# Designing a minibinder against a toprim domain-containing protein

Our target is a toprim domain-containing protein from Thomasclavelia ramosa.

Target sequence: KGCDYSVGWRWHPTDADGKQYLDPEMPVVCFESYIDMMSYMSLKEEFGERFNDGCTYIATGSATKYKAVLEFAKENPNINNYEIAFDNDDAGNRFSQKLIDQLKEMGNDATRIVSEEKDWNDDLKKFKGIT

Starting binder: MEEFYEAIRKIKELAEELGFDAFYRMAEDAEEFVKKVERLIEEGKFDEARELLEYVKNNIENLTELREGAKKEHKERQ

Folding the sequences together gives this model.
């Protein structure tokens, strides 16, 4: 599959037969890590939402590897809505802004979503009462 | 087909360990598709079974990558 250093891990929604699809009407939600992505999606399940909700989810591996999202955007010019859910810390906030600015330069809509705690895994642990 | 069930078991195990309900549900969905392939074979619908099996194989491979990545990240956070 393409270049590993420029490609994050991507989760695509699936239809009733398990086949992946892309829905241009739904946002791409972007995370620094697999654990934070899974935590966010698990929080959605705790609030009665489905993880398989038509959104595409991307885990970049770190805030500095945010260019993986830009690569997705170049591959998919018809997908225009991005939500940047990097960690709630100095690095996560700084690289989120860089990614948002660059996505907007490409003609996309991009917004910041942020956890209450340092990251989504901390939010999940706090919600479930575990440490 | 036992290979798929073993992979699913490992995914469920990590999902339970880390509290990832969505990841557990992904494994349950994959398991249901494996069972559907088995039913299609029993019904003699071999072309349909072959097509679905390809999607199931790809799905389980993707979940296995996620499991390996999350497991590595968890170890690094300790």
């Amino acid at each position: 599959k393409g270049c590993d250093y420029s490609v994050g891990w991507r989760w695509h929604p699936t239809d009733a037969d398990g086949k992946q699809y892309l829905d241009p009407e739904m946002p791409v939600v972007c995370f620094e890590s697999y654990i934070d992505m899974m935590s966010y999606m698990s929080l959605k399940e705790e609030f009665g939402e489905r993880f398989n909700d038509g959104c595409t989810y991307i885990a970049t591996g770190s805030a500095t590897k945010y260019k993986a999202v830009l690569e997705f955007a170049k591959e998919n010019p018809n997908i225009n809505n991005y939500e940047i859910a990097f960690d709630n810390d100095d690095a996560g906030n700084r690289f989120s802004q860089k990614l948002i600015d660059q996505l907007k330069e490409m003609g996309n809509d991009a917004t910041r979503i942020v956890s209450e705690e340092k990251d989504w895994n901390d939010d999940l642990k706090k919600f479930k009462g575990i440490t | 087909m036992e290979e798929f069930y073993e992979a699913i078991r490992k995914i469920k195990e990590l999902a339970e360990e880390l509290g990832f309900d969505a990841f557990y549900r992904m494994a349950e969905d994959a398991e249901e598709f494996v069972k559907k392939v088995e039913r299609l074979i029993e019904e003699g619908k071999f072309d349909e079974a072959r097509e679905l099996l390809e999607y199931v194989k790809n799905n389980i491979e993707n979940l296995t990558e996620l499991r390996e990545g999350a497991k590595k990240e968890h170890k690094e956070r300790q």

Every structure and every effect on binding we discuss is predicted by computer, and none is measured.

## 1. F23R

We begin with F23R, made on the starting binder, which is our reference until a variant beats it. This one ranks far worse. F23, in the binder's second helix, rests against the target's M38, and with arginine there the complex cannot be placed reliably. We have no new contacts to inspect, but a charged group is plausibly a poor partner for that nonpolar methionine.

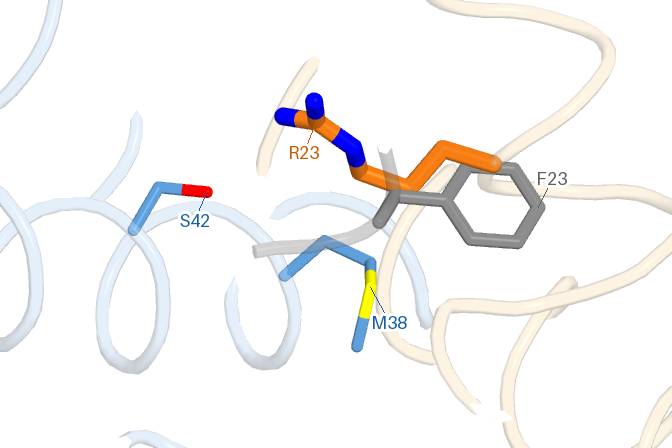
F23R near target M38 and S42, laid onto the reference's pose, with the old side chain gray, the new one orange and target residues blue. Dashes in these pictures mark polar contacts in a single prediction; the text goes by what most predictions agree on, which may be fewer bonds.

## 2. F20L

Next comes F20L, in the loop before the second helix, and predicted binding is improved. The phenylalanine touches target I35, M38, S39 and L124, while the leucine keeps only M38 and S39.

Why would touching less help? Look at the rest of the binder: the backbone of G19 gains a hydrogen bond to target K128, and L66 reaches target M37, although M26 loses target M38. Perhaps the smaller side chain lets the loop settle more comfortably. This variant becomes the reference.

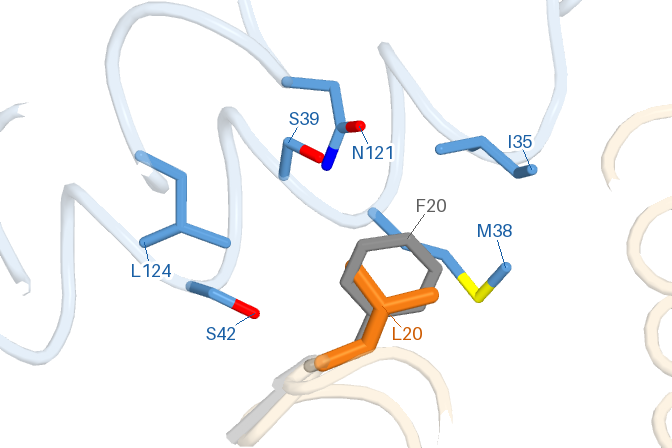
F20L with target I35, M38, S39, S42, N121 and L124.

## 3. D21Q, A22D and E73D

With D21Q, A22D and E73D together, the modelled interface deteriorates sharply. At the start of the second helix, Q21 removes a like-charge pairing with target E46 but also gives up the salt bridge to target K128. D22 adds a hydrogen bond to target S42, yet puts a charge against the target's nonpolar M38, M41 and F51.

In the third helix, the shorter D73 keeps its hydrogen bonds to the target backbone at Y34 and I35 but no longer lies against S33 and Y34. Binder E65 also loses its bond to target W9. Any of these changes could contribute.

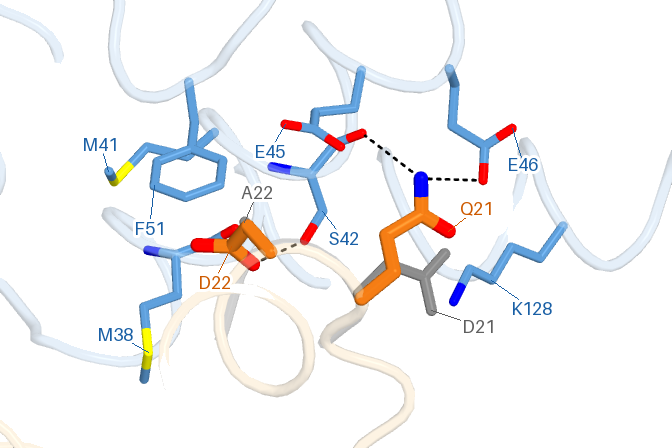
A22D and D21Q with target M38, M41, S42, E45, E46, F51 and K128.

## 4. D21N, R25D and E73R

The variant carrying D21N, R25D and E73R comes out far behind in the prediction. It yields no trustworthy complex, so we reason from the reference. There, binder D21 pairs with target K128, and binder R25 with target E45. Binder E73 accepts hydrogen bonds from the backbone of target Y34 and I35, a job arginine is ill suited to. The edits remove one charge and reverse the other two, and we cannot tell which matters most.

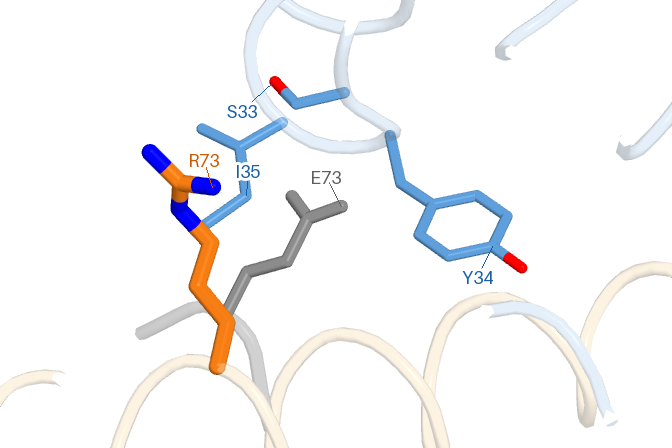
E73R near target S33, Y34 and I35, laid onto the reference's pose.

## 5. A22L

A22L on its own brings a large predicted loss. The alanine sits against target M41, S42 and F51, and its backbone hydrogen-bonds to S42. Leucine keeps M41 and F51 but loses S42.

The neighbours let go too: binder G19 loses its bond to target K128, D21 its backbone bond to target S42, and L20 its contact with target S39. The extra bulk seems to lift this stretch off the target.

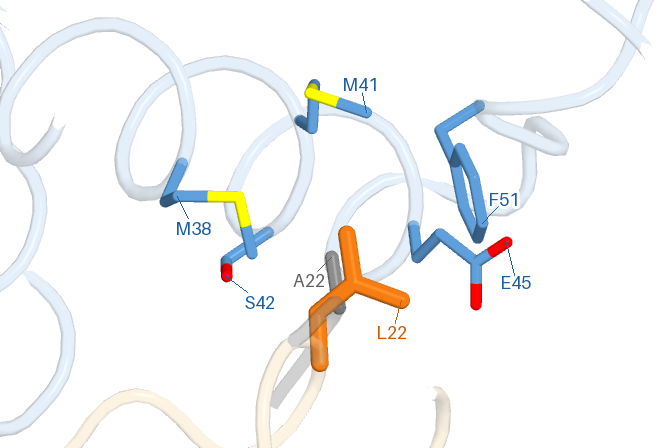
A22L with target M38, M41, S42, E45 and F51.

## 6. F33R, E54K and N62E

Now we combine F33R, E54K and N62E, and the variant comes out ahead in the prediction. F33, in the second helix, simply leans on a target loop at A16, D17 and G18. Arginine stays against D17 and G18 and adds hydrogen bonds to T14 and the backbone of D15 and A16. A long, positive hydrogen-bond donor is a natural match for an acidic loop with accessible carbonyls.

In the third helix, N62 only grazes target W9 and Q20, whereas E62 hydrogen-bonds to Q20. Position 54 has no lasting target contact before or after. Binder N59 also gains a bond to the backbone of target G18, while L52 and E65 reach target D17 and C3, respectively. The credit belongs to the set, and all three edits enter the reference.

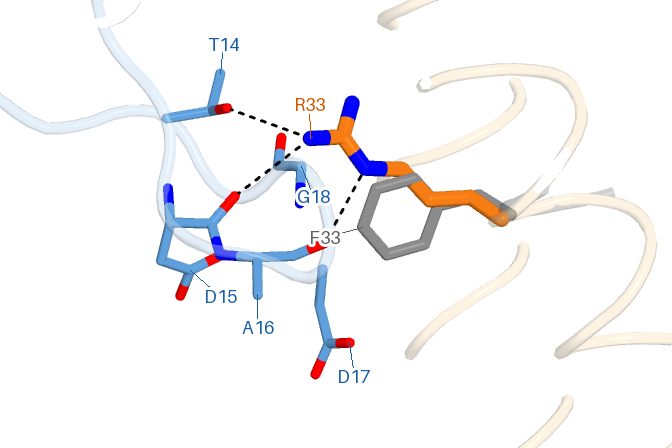
F33R with target T14, D15, A16, D17 and G18.

## 7. N59L

Predicted binding is reduced by N59L, in the third helix. Asparagine touches target G18 and hydrogen-bonds to its backbone; leucine cannot make that bond and meets target W11 instead. Binder R33 also loses target T14 and D17. The new hydrophobic contact apparently does not make up for a looser hold on the loop.

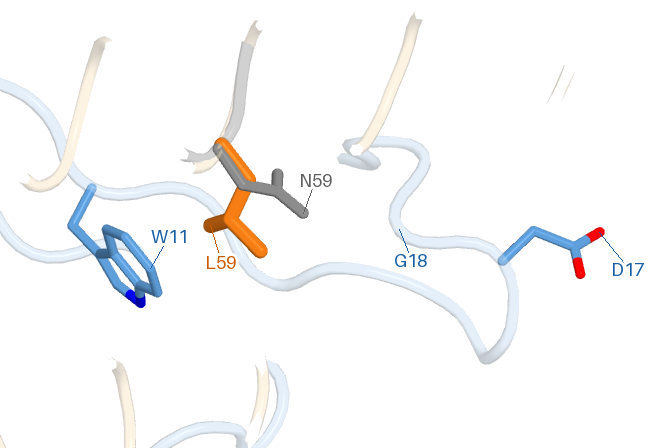
N59L with target W11, D17 and G18.

## 8. Y55N, G69L and A70M

Three edits in the third helix, Y55N, G69L and A70M, leave predicted binding essentially unchanged. N55 keeps the tyrosine's contacts with target G18 and K19 and adds a bond to the backbone of D17. Positions 69 and 70, previously just brushing the target, now fill out: L69 meets target W9 and Y34, and M70 meets Y34, I35 and M38.

Meanwhile, binder L66 loses target M37, and R77 loses target I35. Gains and losses may cancel, and we keep the reference.

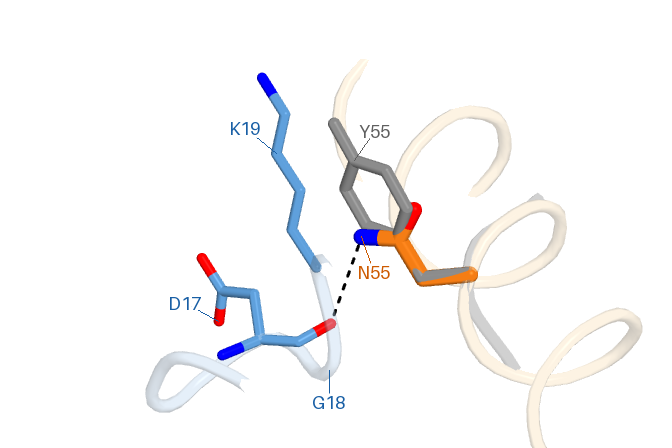
Y55N with target D17, G18 and K19.

## 9. L20F, L52V and E65M

L20F, L52V and E65M give a variant that ranks worse. F20 recovers target I35 and L124, but the G19 bond to target K128 and the L66 contact with target M37 disappear, mirroring variant 2. In the third helix, V52 touches target D17 just as leucine does. M65 lies against target W9, without glutamate's hydrogen bond to it or its contact with C3. Positions 20 and 65 are the likelier causes, though neither is isolated here.

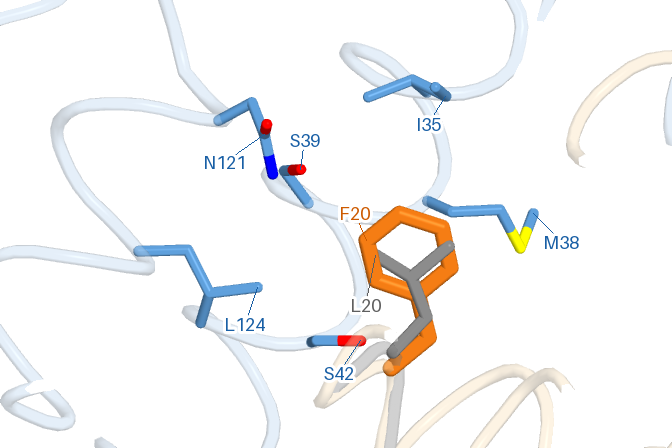
L20F with target I35, M38, S39, S42, N121 and L124.

## 10. R25K

With R25K, in the second helix, the prediction stays about level. Lysine, like arginine, forms a salt bridge with target E45 and lies along target F51. Both offer a positive tip on a long stem, so the similar result makes chemical sense. The reference keeps R25.

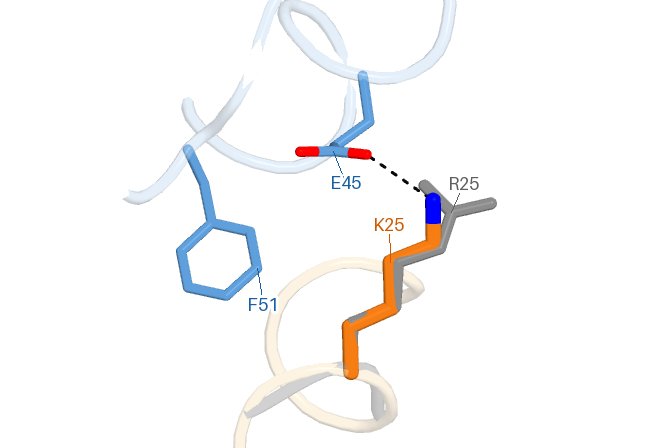
R25K with target E45 and F51.

## 11. E65L

E65L produces a predicted loss. Glutamate touches target C3 and hydrogen-bonds to target W9, whose ring NH is a donor. Leucine can only rest against the tryptophan, and binder R33 loses its bond to target T14 as well. Together with the methionine in variant 9, this suggests that position 65 is better served by an acceptor than by a nonpolar group.

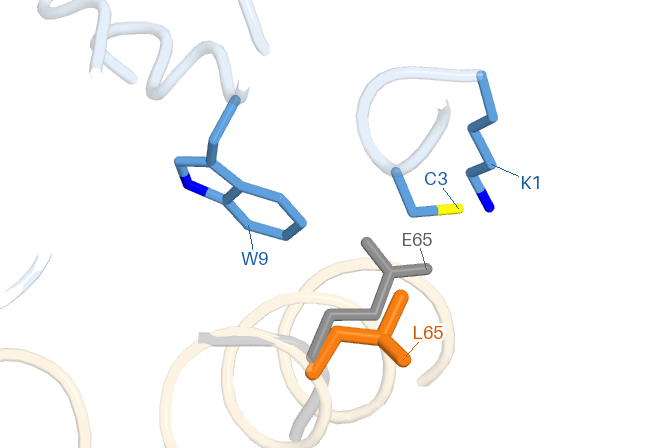
E65L with target K1, C3 and W9.

## 12. A22W

We return to position 22 with A22W, and the modelled interface deteriorates. Tryptophan keeps target M41 and the backbone bond to S42, and trades F51 for W11 and M38. Elsewhere, binder M26 loses target M41, while R33 and N59 lose their bonds to target T14 and G18. The ring seems to be accommodated at the expense of other contacts.

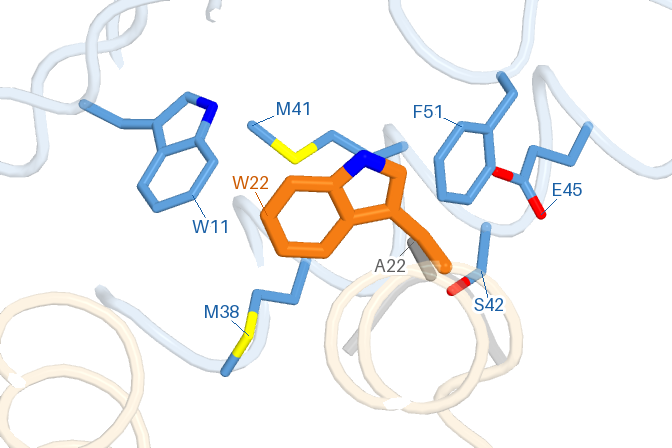
A22W with target W11, M38, M41, S42, E45 and F51.

## 13. L52N, Y55W and N59K

Take L52N, Y55W and N59K together, and predicted binding is greatly reduced. All three positions face the target loop around G18. N52 and K59 make no sustained target contact, so the old contacts with D17 and G18 go. W55 bonds to the backbone of target G18 but leaves K19.

Binder R33 also exchanges its bonds to target T14, D15 and A16 for the backbone of D17. That broad rearrangement may explain the result, but we cannot pin it on one edit.

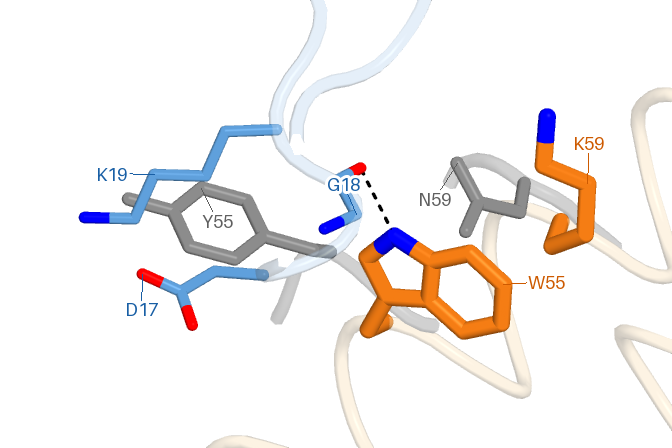
Y55W and N59K with target D17, G18 and K19.

## 14. A22L, R25K and G69D

The combination of A22L, R25K and G69D ranks far worse. No dependable arrangement of the two proteins emerges. Earlier single edits point to L22, beside target M41 and S42, since it is very costly alone while K25 is neutral. D69 would add a charge near target Y34, but its share is unknown.

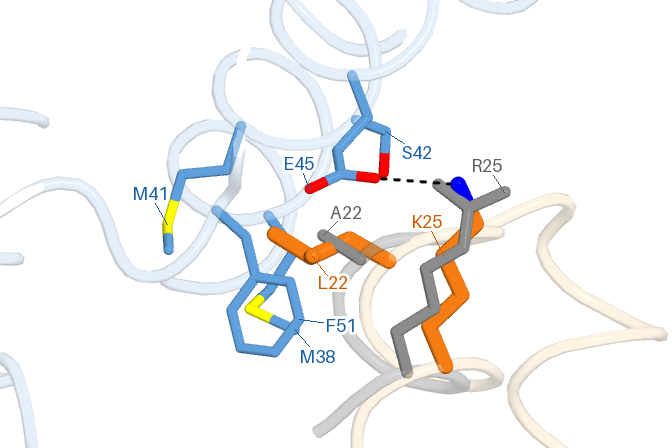
A22L and R25K with target M38, M41, S42, E45 and F51.

## 15. Y55H

For Y55H, predicted binding is about the same. Histidine covers target G18 and K19 as tyrosine does, so the larger ring appears unnecessary. Binder E65 loses target C3 without evident cost. Y55 stays in the reference.

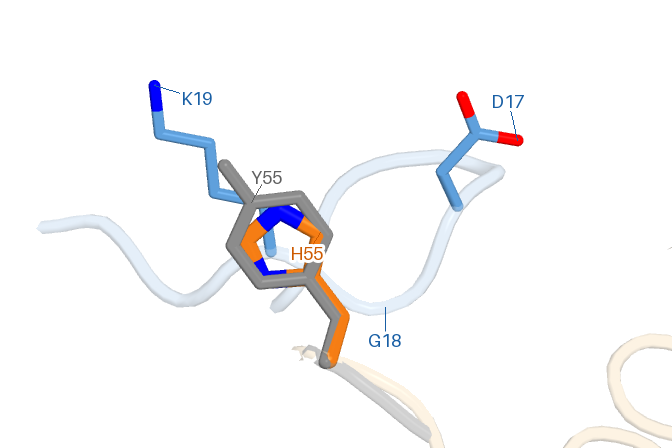
Y55H with target D17, G18 and K19.

## 16. A22I

A22I comes out behind in the prediction. Isoleucine keeps alanine's neighbours on the target and adds E45, but the backbone bond to S42 goes. Binder D21 loses both its backbone bond to target S42 and its salt bridge to K128, and L20 leaves target S39. Again, a larger residue at 22 appears to disturb the binder around it.

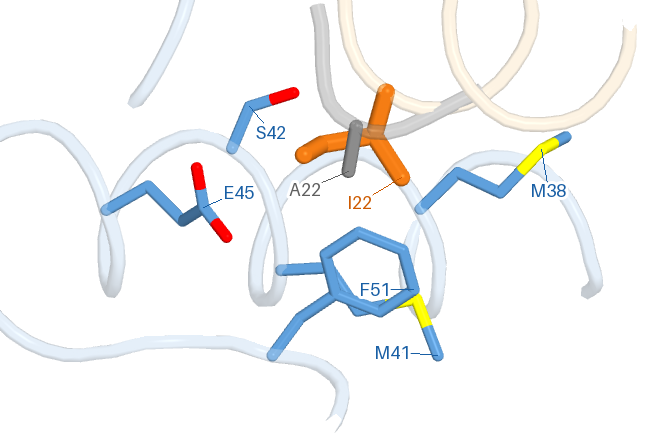
A22I with target M38, M41, S42, E45 and F51.

## 17. R25D

Reversing a charge with R25D makes little difference to the prediction. The salt bridge with target E45 becomes a like-charge pairing, although the contact with F51 survives. Binder D29 also reaches target F51, while A22 leaves it and N59 loses its bond to target G18.

The contacts do not explain this tolerance; perhaps water screens the charges. We keep R25, and now suspect the other two edits more in variant 4.

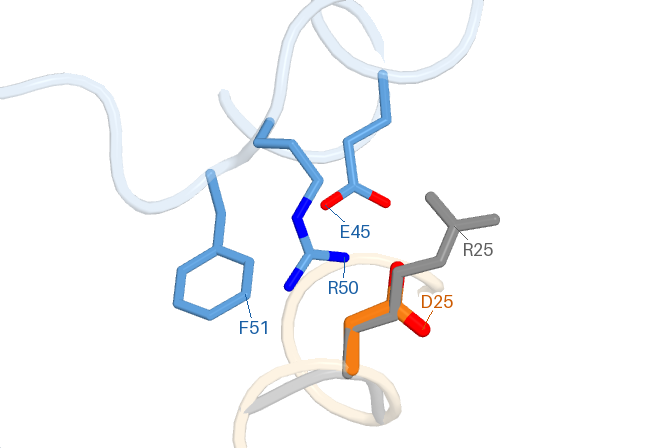
R25D with target E45, R50 and F51.

## 18. G19V, R33S and G69M

G19V, R33S and G69M lead to a large predicted loss. The binder finds no convincing placement. Valine may restrict the binder loop where G19 bonds to target K128, and serine is probably too short to reproduce arginine's bonds to target T14, D15 and A16. M69 adds bulk near target Y34, though leucine there is tolerated within variant 8. The three effects cannot be separated.

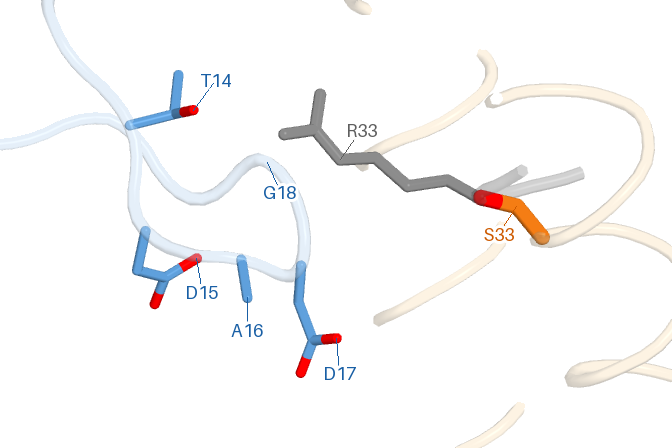
R33S near target T14, D15, A16, D17 and G18, laid onto the reference's pose.

## What the predictions favor

Our best design is variant 6, carrying F20L, F33R, E54K and N62E. It ranks far better than the starting binder, and its interface is predicted with confidence.

Final binder: MEEFYEAIRKIKELAEELGLDAFYRMAEDAEERVKKVERLIEEGKFDEARELLKYVKNNIEELTELREGAKKEHKERQ

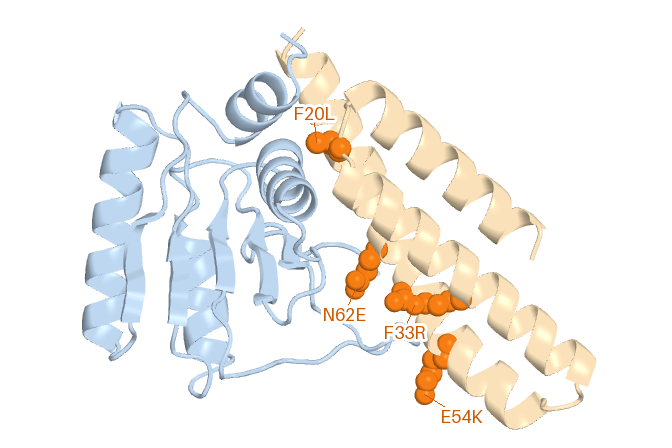
The whole final complex, with the target pale blue, the binder pale orange and side chains that differ from the start as orange spheres.

Against the target helix bearing M38, M41 and S42, the predictions favor a close, largely nonpolar fit: leucine at binder position 20, alanine at 22 and phenylalanine at 23. Binder M26 covers target W11, M41 and F51, while G19 and D21 hold target K128.

At the target loop from T14 to Q20, they favor hydrogen-bonding side chains, with R33, N59 and E62 as the best set seen, alongside K36 pairing with target D17. Further along the binder, they favor an acceptor at 65 for target W9. The best design also retains nonpolar L66 against target Y34, M37 and M38, E73 bonded to the target backbone, and R77 paired with target D36, though none is tested alone.

Positions 25 and 55 allow some freedom. The changes to avoid, by these predictions, are larger residues at 22, arginine at 23, and leucine in place of the polar side chains at 59 and 65.